User: The target is a bacterial HMA domain-containing protein: MKKMLYSIAYFVSVLVVMSCGKEVKTEKAIVKIPTSICGECANTIKTAVMKLDGIKNVDVNTDTKLAMIEFIPASVKVSEIEDAIVMSGYGANDKAANKEAFEKLPDCCRKEEK

The starting antibody Fv, numbered sequentially along each chain, is: VH: QVQLVQSGAEVKKPGASVKVSCKASGYTFTDNRIHWVRQAPGQGLEYMGWISPRSGNTNYAQKFQGRVTMTRDTSISTVYMEVRRLRSDDTAVYYCATLSAETDVWGQGTLVTVSS VL: DIVMTQSPSSLSASVGDRVTITCRASQNVNDWLHWYQHEPGKAPKLLIYAASFLQGGVTSRFSGSGSGTDFTLTISTLQPEDFATYYCLQTKSLPYTFGGGTKVDIK

Modelled complex:
Amino acid sequence: MKKMLYSIAYFVSVLVVMSCGKEVKTEKAIVKIPTSICGECANTIKTAVMKLDGIKNVDVNTDTKLAMIEFIPASVKVSEIEDAIVMSGYGANDKAANKEAFEKLPDCCRKEEK
Amino acid sequence: QVQLVQSGAEVKKPGASVKVSCKASGYTFTDNRIHWVRQAPGQGLEYMGWISPRSGNTNYAQKFQGRVTMTRDTSISTVYMEVRRLRSDDTAVYYCATLSAETDVWGQGTLVTVSS
Amino acid sequence: DIVMTQSPSSLSASVGDRVTITCRASQNVNDWLHWYQHEPGKAPKLLIYAASFLQGGVTSRFSGSGSGTDFTLTISTLQPEDFATYYCLQTKSLPYTFGGGTKVDIK
Repeated sequence: MKKMLYSIAYFVSVLVVMSCGKEVKTEKAIVKIPTSICGECANTIKTAVMKLDGIKNVDVNTDTKLAMIEFIPASVKVSEIEDAIVMSGYGANDKAANKEAFEKLPDCCRKEEK
Repeated sequence: QVQLVQSGAEVKKPGASVKVSCKASGYTFTDNRIHWVRQAPGQGLEYMGWISPRSGNTNYAQKFQGRVTMTRDTSISTVYMEVRRLRSDDTAVYYCATLSAETDVWGQGTLVTVSS
Repeated sequence: DIVMTQSPSSLSASVGDRVTITCRASQNVNDWLHWYQHEPGKAPKLLIYAASFLQGGVTSRFSGSGSGTDFTLTISTLQPEDFATYYCLQTKSLPYTFGGGTKVDIK
């Protein structure tokens, strides 16, 4: 019984690898987030971007004021990622934050009016 | 133009204190933390810590905890870094910096020499 | 603290050579690894941020690669102005830490 379970588990692992042989092209983008200054800002931005289809990973660094986004370019464009960040109340590259969304941010994030 | 301008070189005796200023211009002062980095003669760059100009909050690397104090004066867009109980191995060039790709700005450096 | 180990500590190369410098982190720093050039008498200058992104105004002779713990800075065609010391910096976790530096001398 243990030998058969071990063999079955090995077979399943191999099959999963074979079925994942279809490569999905991903890219990384850096988005400048000039108004992000605290960890709460990072979570808001991550949550907003992760709602888009085709986002694989979002990593926000508030000290360097950058977001690294890994995405599937066939599914989502950088401009749509920027728009999601803007609609969450933060600037993104050359796009200004949505004013209404900015006003709803926590105090630590709202004092970055510019 | 974004700039960080530091106070001039200092010569101190062991046991004294030094306070280096770093004045920001060309950007909104409260938008970036100010980091301090030093380089002793013949050595690499050493990270010291940061201050948030917005809140006044600080974080010091463990090596400097208890000897270093960072403060700011938002009315003149200036941060200060003070090292107390100076030793000869505190001889270094001290830099303030934003450490941000959007705003990659360093002060010109302040040489602090600790000698008897 | 995350220890950043740079290799080599120094090297000599001729103008036109391809130069590679490596940086290894003691633990995962994701992509939050940056490369600085430091010339004597000047402030450090950012070359590459977030492992592989070229800073504005920096010549495309510089490139970066890697993620996680192993990172490489490449100078495709060394020029006389590239004589400097190069540092990696991780900004994943406080305290931030620099590598020990790589001094590049012209033969």

All structures and binding effects here come from computation, not experiment.

Step 1 makes heavy R54S and light A50I. R54 rests against target I37, K111 and E112, while A50 grazes target I30 and M68. Is this an upgrade for binding?

Advisor: No, it's a large predicted downgrade. No reliable bound arrangement emerges, so contacts cannot explain it. The starting design stays the parent sequence.

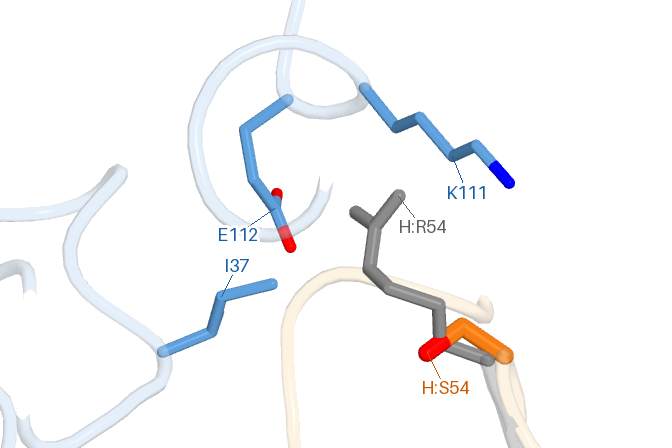
Heavy R54S overlaid on the parent structure near target I37, K111 and E112, with the old side chain gray, the new orange and target residues blue. Each close-up shows one of several predicted models, with close polar atoms joined by dashes; only those that persist from model to model count as bonds in the text.

User: Heavy A101 grazes target T64 and L66; light N30 hydrogen-bonds to target D59. Which way does binding move with heavy A101V and light N30D?

Advisor: Sharply upward in the prediction, making this the parent sequence. V101 packs against L66 and bonds backbone to backbone with T64. D30 meets target M68 but sits near the like-charged D59. Light K92 gains a salt bridge to D59, and heavy H35 a hydrogen bond to target D63. These gains may outweigh the repulsion, though neither mutation can be credited alone.

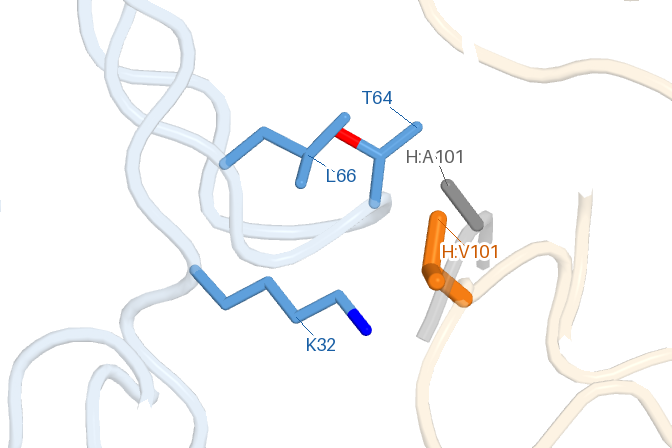
Heavy A101V near target K32, T64 and L66.

User: Heavy S55 has no steady contact; heavy S100 lies against target T64. Tighter or looser after S55D and S100A?

Advisor: Tighter, as modelled, and both carry forward. D55 remains unengaged, A100 meets target K65, and heavy E102 gains contact with target K32. The heavy CDR3 loop may sit better, but the mutations' contributions are not separated.

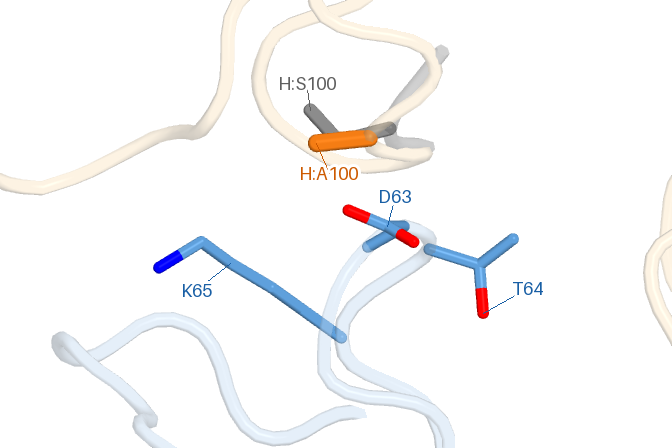
Heavy S100A beside target D63, T64 and K65.

User: Heavy D31 touches target K111 and has a backbone hydrogen bond to K65; heavy L99 skims target D63 and T64. Is the D31S, L99I variant stronger or weaker?

Advisor: Neither: predicted binding is about level, and the parent sequence stays. S31 keeps the backbone bond but loses K111, while I99 packs against D63, perhaps an even trade.

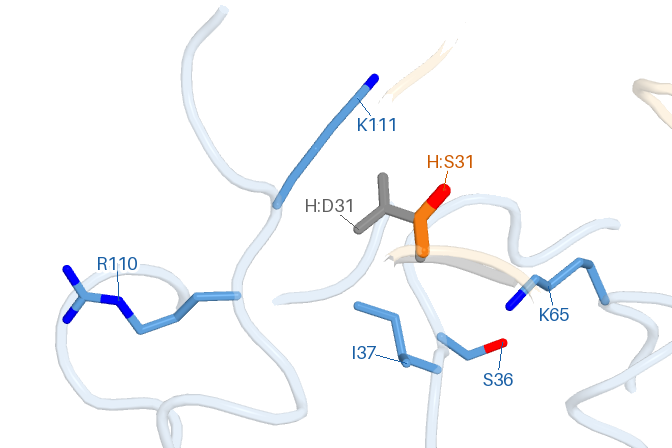
Heavy D31S near target I37, K65 and K111.

User: Heavy T28 has no steady contact, V101 holds target T64 and L66, and heavy E102 touches target P34 and salt-bridges K32. Are heavy T28Q, V101Y and E102M an upgrade?

Advisor: No, a steep computed downgrade. Q28 stays free, Y101 keeps the T64 bond and meets target K32, P34 and K65, and M102 touches T64. The salt bridges from heavy 102 and light K92 disappear, which probably costs more than the new packing returns.

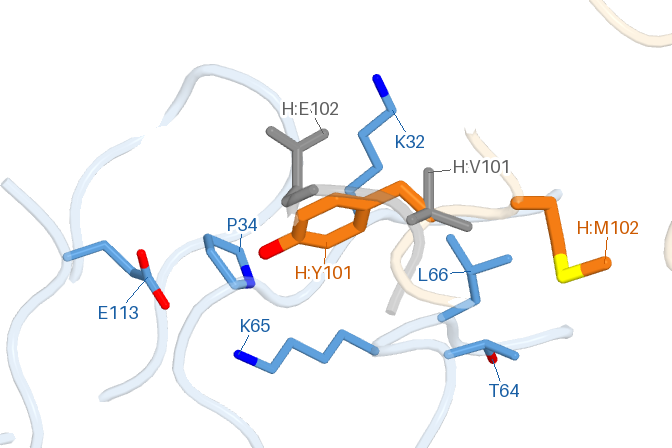
Heavy V101Y and E102M among target K32, P34, T64 and K65.

User: Heavy D31 contacts target K65 and K111; heavy R33 salt-bridges target D63. Which direction does binding take with D31Y and R33Y?

Advisor: Far downward, by prediction. Y31 keeps the backbone bond and reaches target I37, but Y33 only brushes I37 and D63. Removing the positive charge beside D63 is a plausible cause.

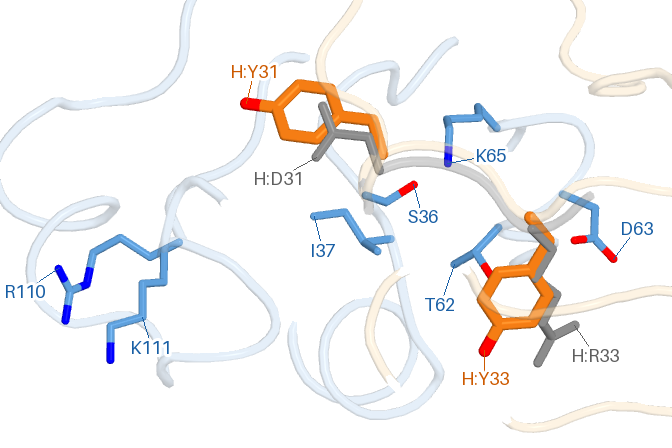
Heavy D31Y and R33Y near target I37, D63 and K65.

User: Heavy T30 has no stable contact. Light W32 hydrogen-bonds to target D59 and lies across N61, L66 and M68. Tighter or looser after heavy T30R and light W32R?

Advisor: Much looser in the model. R30 finds no partner. R32 touches M68 and salt-bridges D59, but light K92 loses its own bridge there. Arginine seems a poor substitute for the broad ring covering N61 and L66.

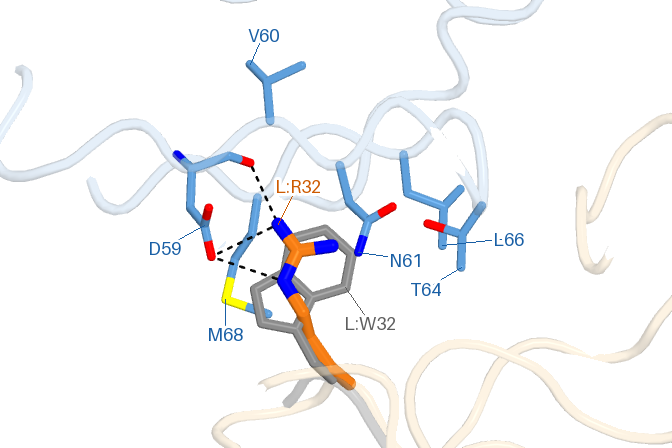
Light W32R facing target D59, N61, L66 and M68.

User: Light Y49 leans on target K32 and L66, and light A50 on target I30. Stronger or weaker with Y49V and A50L?

Advisor: Far weaker, as predicted, with no dependable bound structure to interpret. Step 1 also enlarges A50, so space there may be limited, but neither step isolates that change.

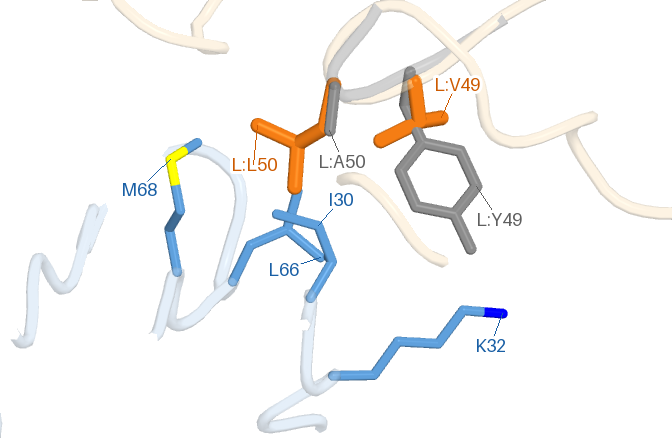
Light Y49V and A50L overlaid on the parent structure near target I30, K32 and L66.

User: Heavy N32 grazes target K65. Light T91 touches target T64 and has a backbone bond to N61, while light Y49 meets target K32 and L66. Is heavy N32S with light Y49N and T91I an upgrade?

Advisor: No, a major predicted downgrade. S32 and I91 preserve the old contacts, but N49 only skims target I30 and L66. Light A50 loses its packing and light K92 its salt bridge. Extra contacts from light W32 and F53 apparently cannot compensate.

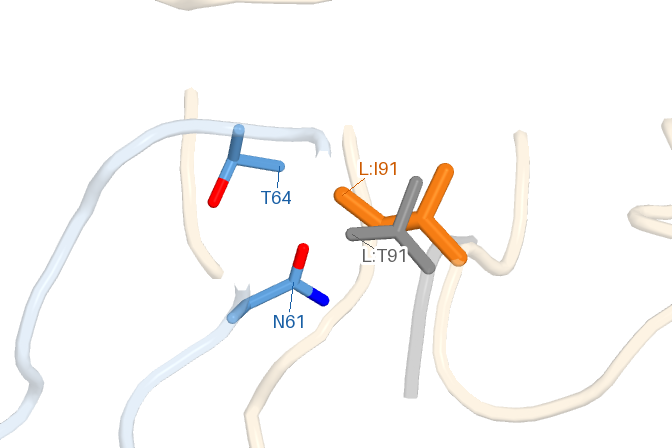
Light T91I beside target N61 and T64.

User: Light Y96 packs against and hydrogen-bonds to target D63. Where does binding go with Y96F plus light Y49G, at that same K32 and L66 contact?

Advisor: Steeply downward, by computation, and the complex is too uncertain to read. Phenylalanine lacks the bonding hydroxyl and glycine lacks the whole ring, so either loss could matter.

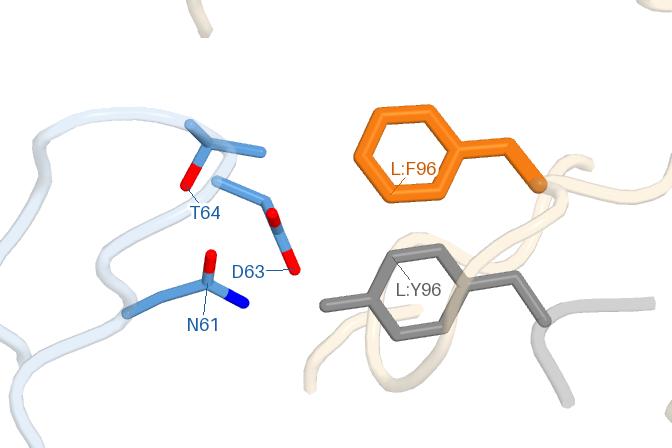
Light Y96F near target N61, D63 and T64.

User: Heavy R33 and light Y96 both hold target D63. Tighter or looser after R33K and Y96G?

Advisor: Much looser, the model predicts. K33 retains the salt bridge and hydrogen-bonds to target T62, but G96 loses contact. The bonds from heavy H35 to D63 and heavy V101 to target T64 also go, suggesting that charge alone cannot sustain this site.

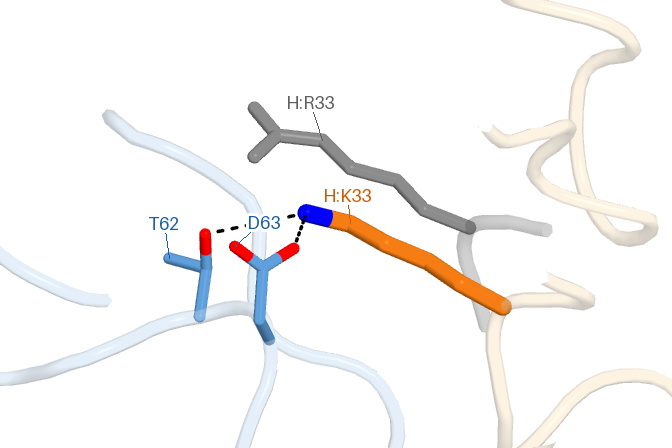
Heavy R33K beside target T62 and D63.

User: Heavy N32 brushes target K65, heavy A100 packs against it, and light Y49 meets target K32 and L66. Stronger or weaker with N32L, A100V and Y49W?

Advisor: Far weaker in the prediction. Added bulk may crowd the interface, but no trustworthy arrangement emerges to confirm that.

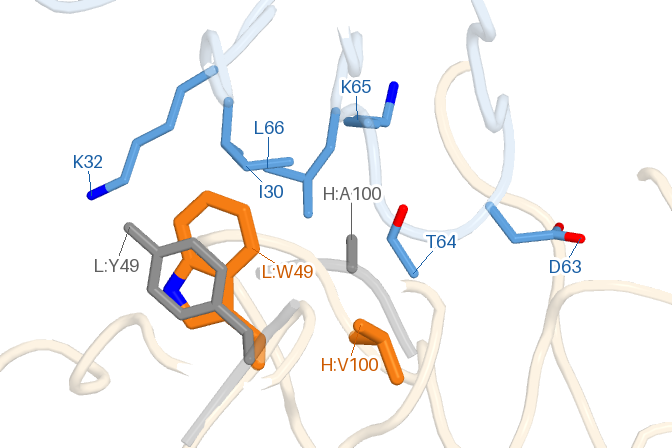
Light Y49W and heavy A100V overlaid on the parent structure near target K32, K65 and L66.

User: Heavy H35 hydrogen-bonds to target D63; heavy L99 grazes target D63 and T64. Are H35Q and L99V an upgrade?

Advisor: No, a predicted sideways move, leaving the parent sequence unchanged. Q35 keeps the hydrogen bond, V99 packs against D63, and heavy A100 gains a backbone bond to it. Glutamine appears able to fill histidine's polar role.

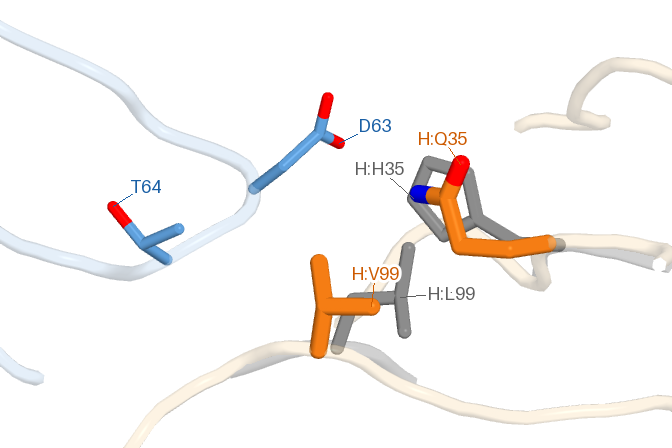
Heavy H35Q and L99V near target D63 and T64.

User: Heavy D104 and light L94 lack steady contacts; light F53 rests on target I30. Which way does binding shift with D104N, F53L and L94Q?

Advisor: Upward, as computed, and this becomes the parent sequence. L53 keeps the I30 contact, Q94 brushes target D63, and N104 stays unengaged. Heavy A100 gains a backbone bond to D63, but step 13 gains it without benefit, so contacts don't clearly explain the improvement.

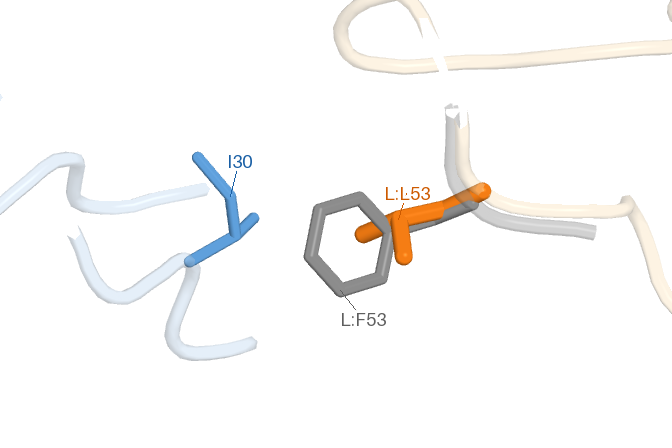
Light F53L beside target I30.

User: Heavy L99 skims target D63 and T64; heavy V101 holds target T64 and L66. Stronger or weaker with L99F and V101F?

Advisor: Weaker, by prediction. F99 remains marginal, while F101 keeps the old contacts and adds target K32 and K65. However, salt bridges from heavy D31 to target K111 and heavy E102 to target K32 break. The rings may displace their neighbours.

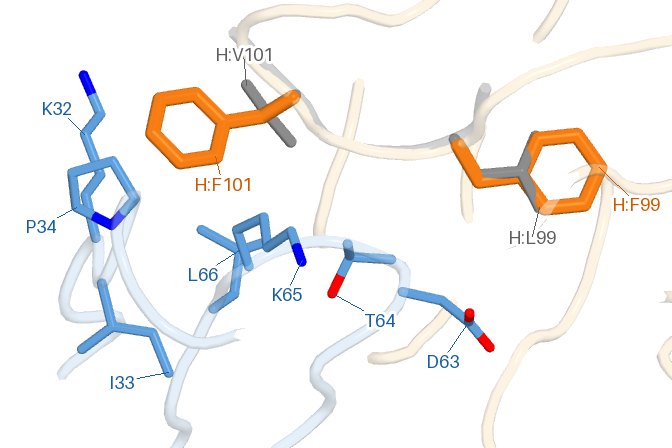
Heavy L99F and V101F among target K32, D63, T64 and L66.

User: Which design is best overall?

Advisor: The step 14 design, predicted to bind far better than the start. It carries heavy S55D, S100A, A101V and D104N, plus light N30D, F53L and L94Q: VH: QVQLVQSGAEVKKPGASVKVSCKASGYTFTDNRIHWVRQAPGQGLEYMGWISPRDGNTNYAQKFQGRVTMTRDTSISTVYMEVRRLRSDDTAVYYCATLAVETNVWGQGTLVTVSS VL: DIVMTQSPSSLSASVGDRVTITCRASQNVDDWLHWYQHEPGKAPKLLIYAASLLQGGVTSRFSGSGSGTDFTLTISTLQPEDFATYYCLQTKSQPYTFGGGTKVDIK

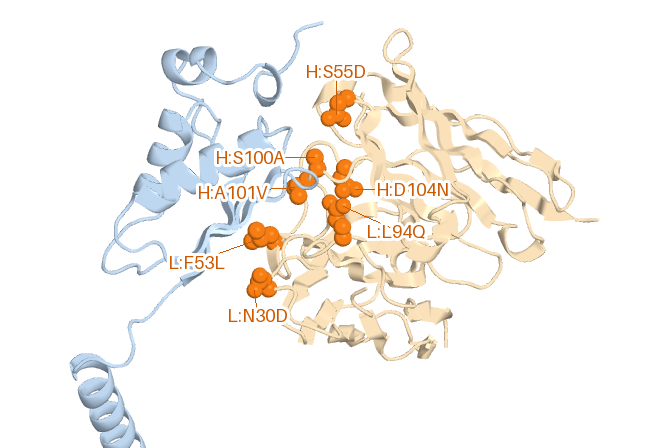
The final complex, with the target pale blue, the binder pale orange and side chains differing from the start as orange spheres.

User: What does this target want from a binder?

Advisor: The predictions favor a polar network around target D63, with arginine at heavy 33, histidine or glutamine at heavy 35, and tyrosine at light 96. They favor tryptophan at light 32 across target N61, L66 and M68, tyrosine at light 49 against L66, and a hydrophobic light 53 against I30. Compact heavy A100 and V101 suit backbone pairing with target D63 and T64.

Salt bridges complete the interface: heavy D31 to target K111, heavy E102 to K32, light D31 to K28, and light K92 to D59. Heavy 31 appears to tolerate serine too.

Since the mutations come in groups, individual preferences remain inferences. Still, the predictions argue against replacing light W32, Y49 or Y96, removing charge at heavy 33, 54 or 102, enlarging light A50, or putting an aromatic ring at heavy 101.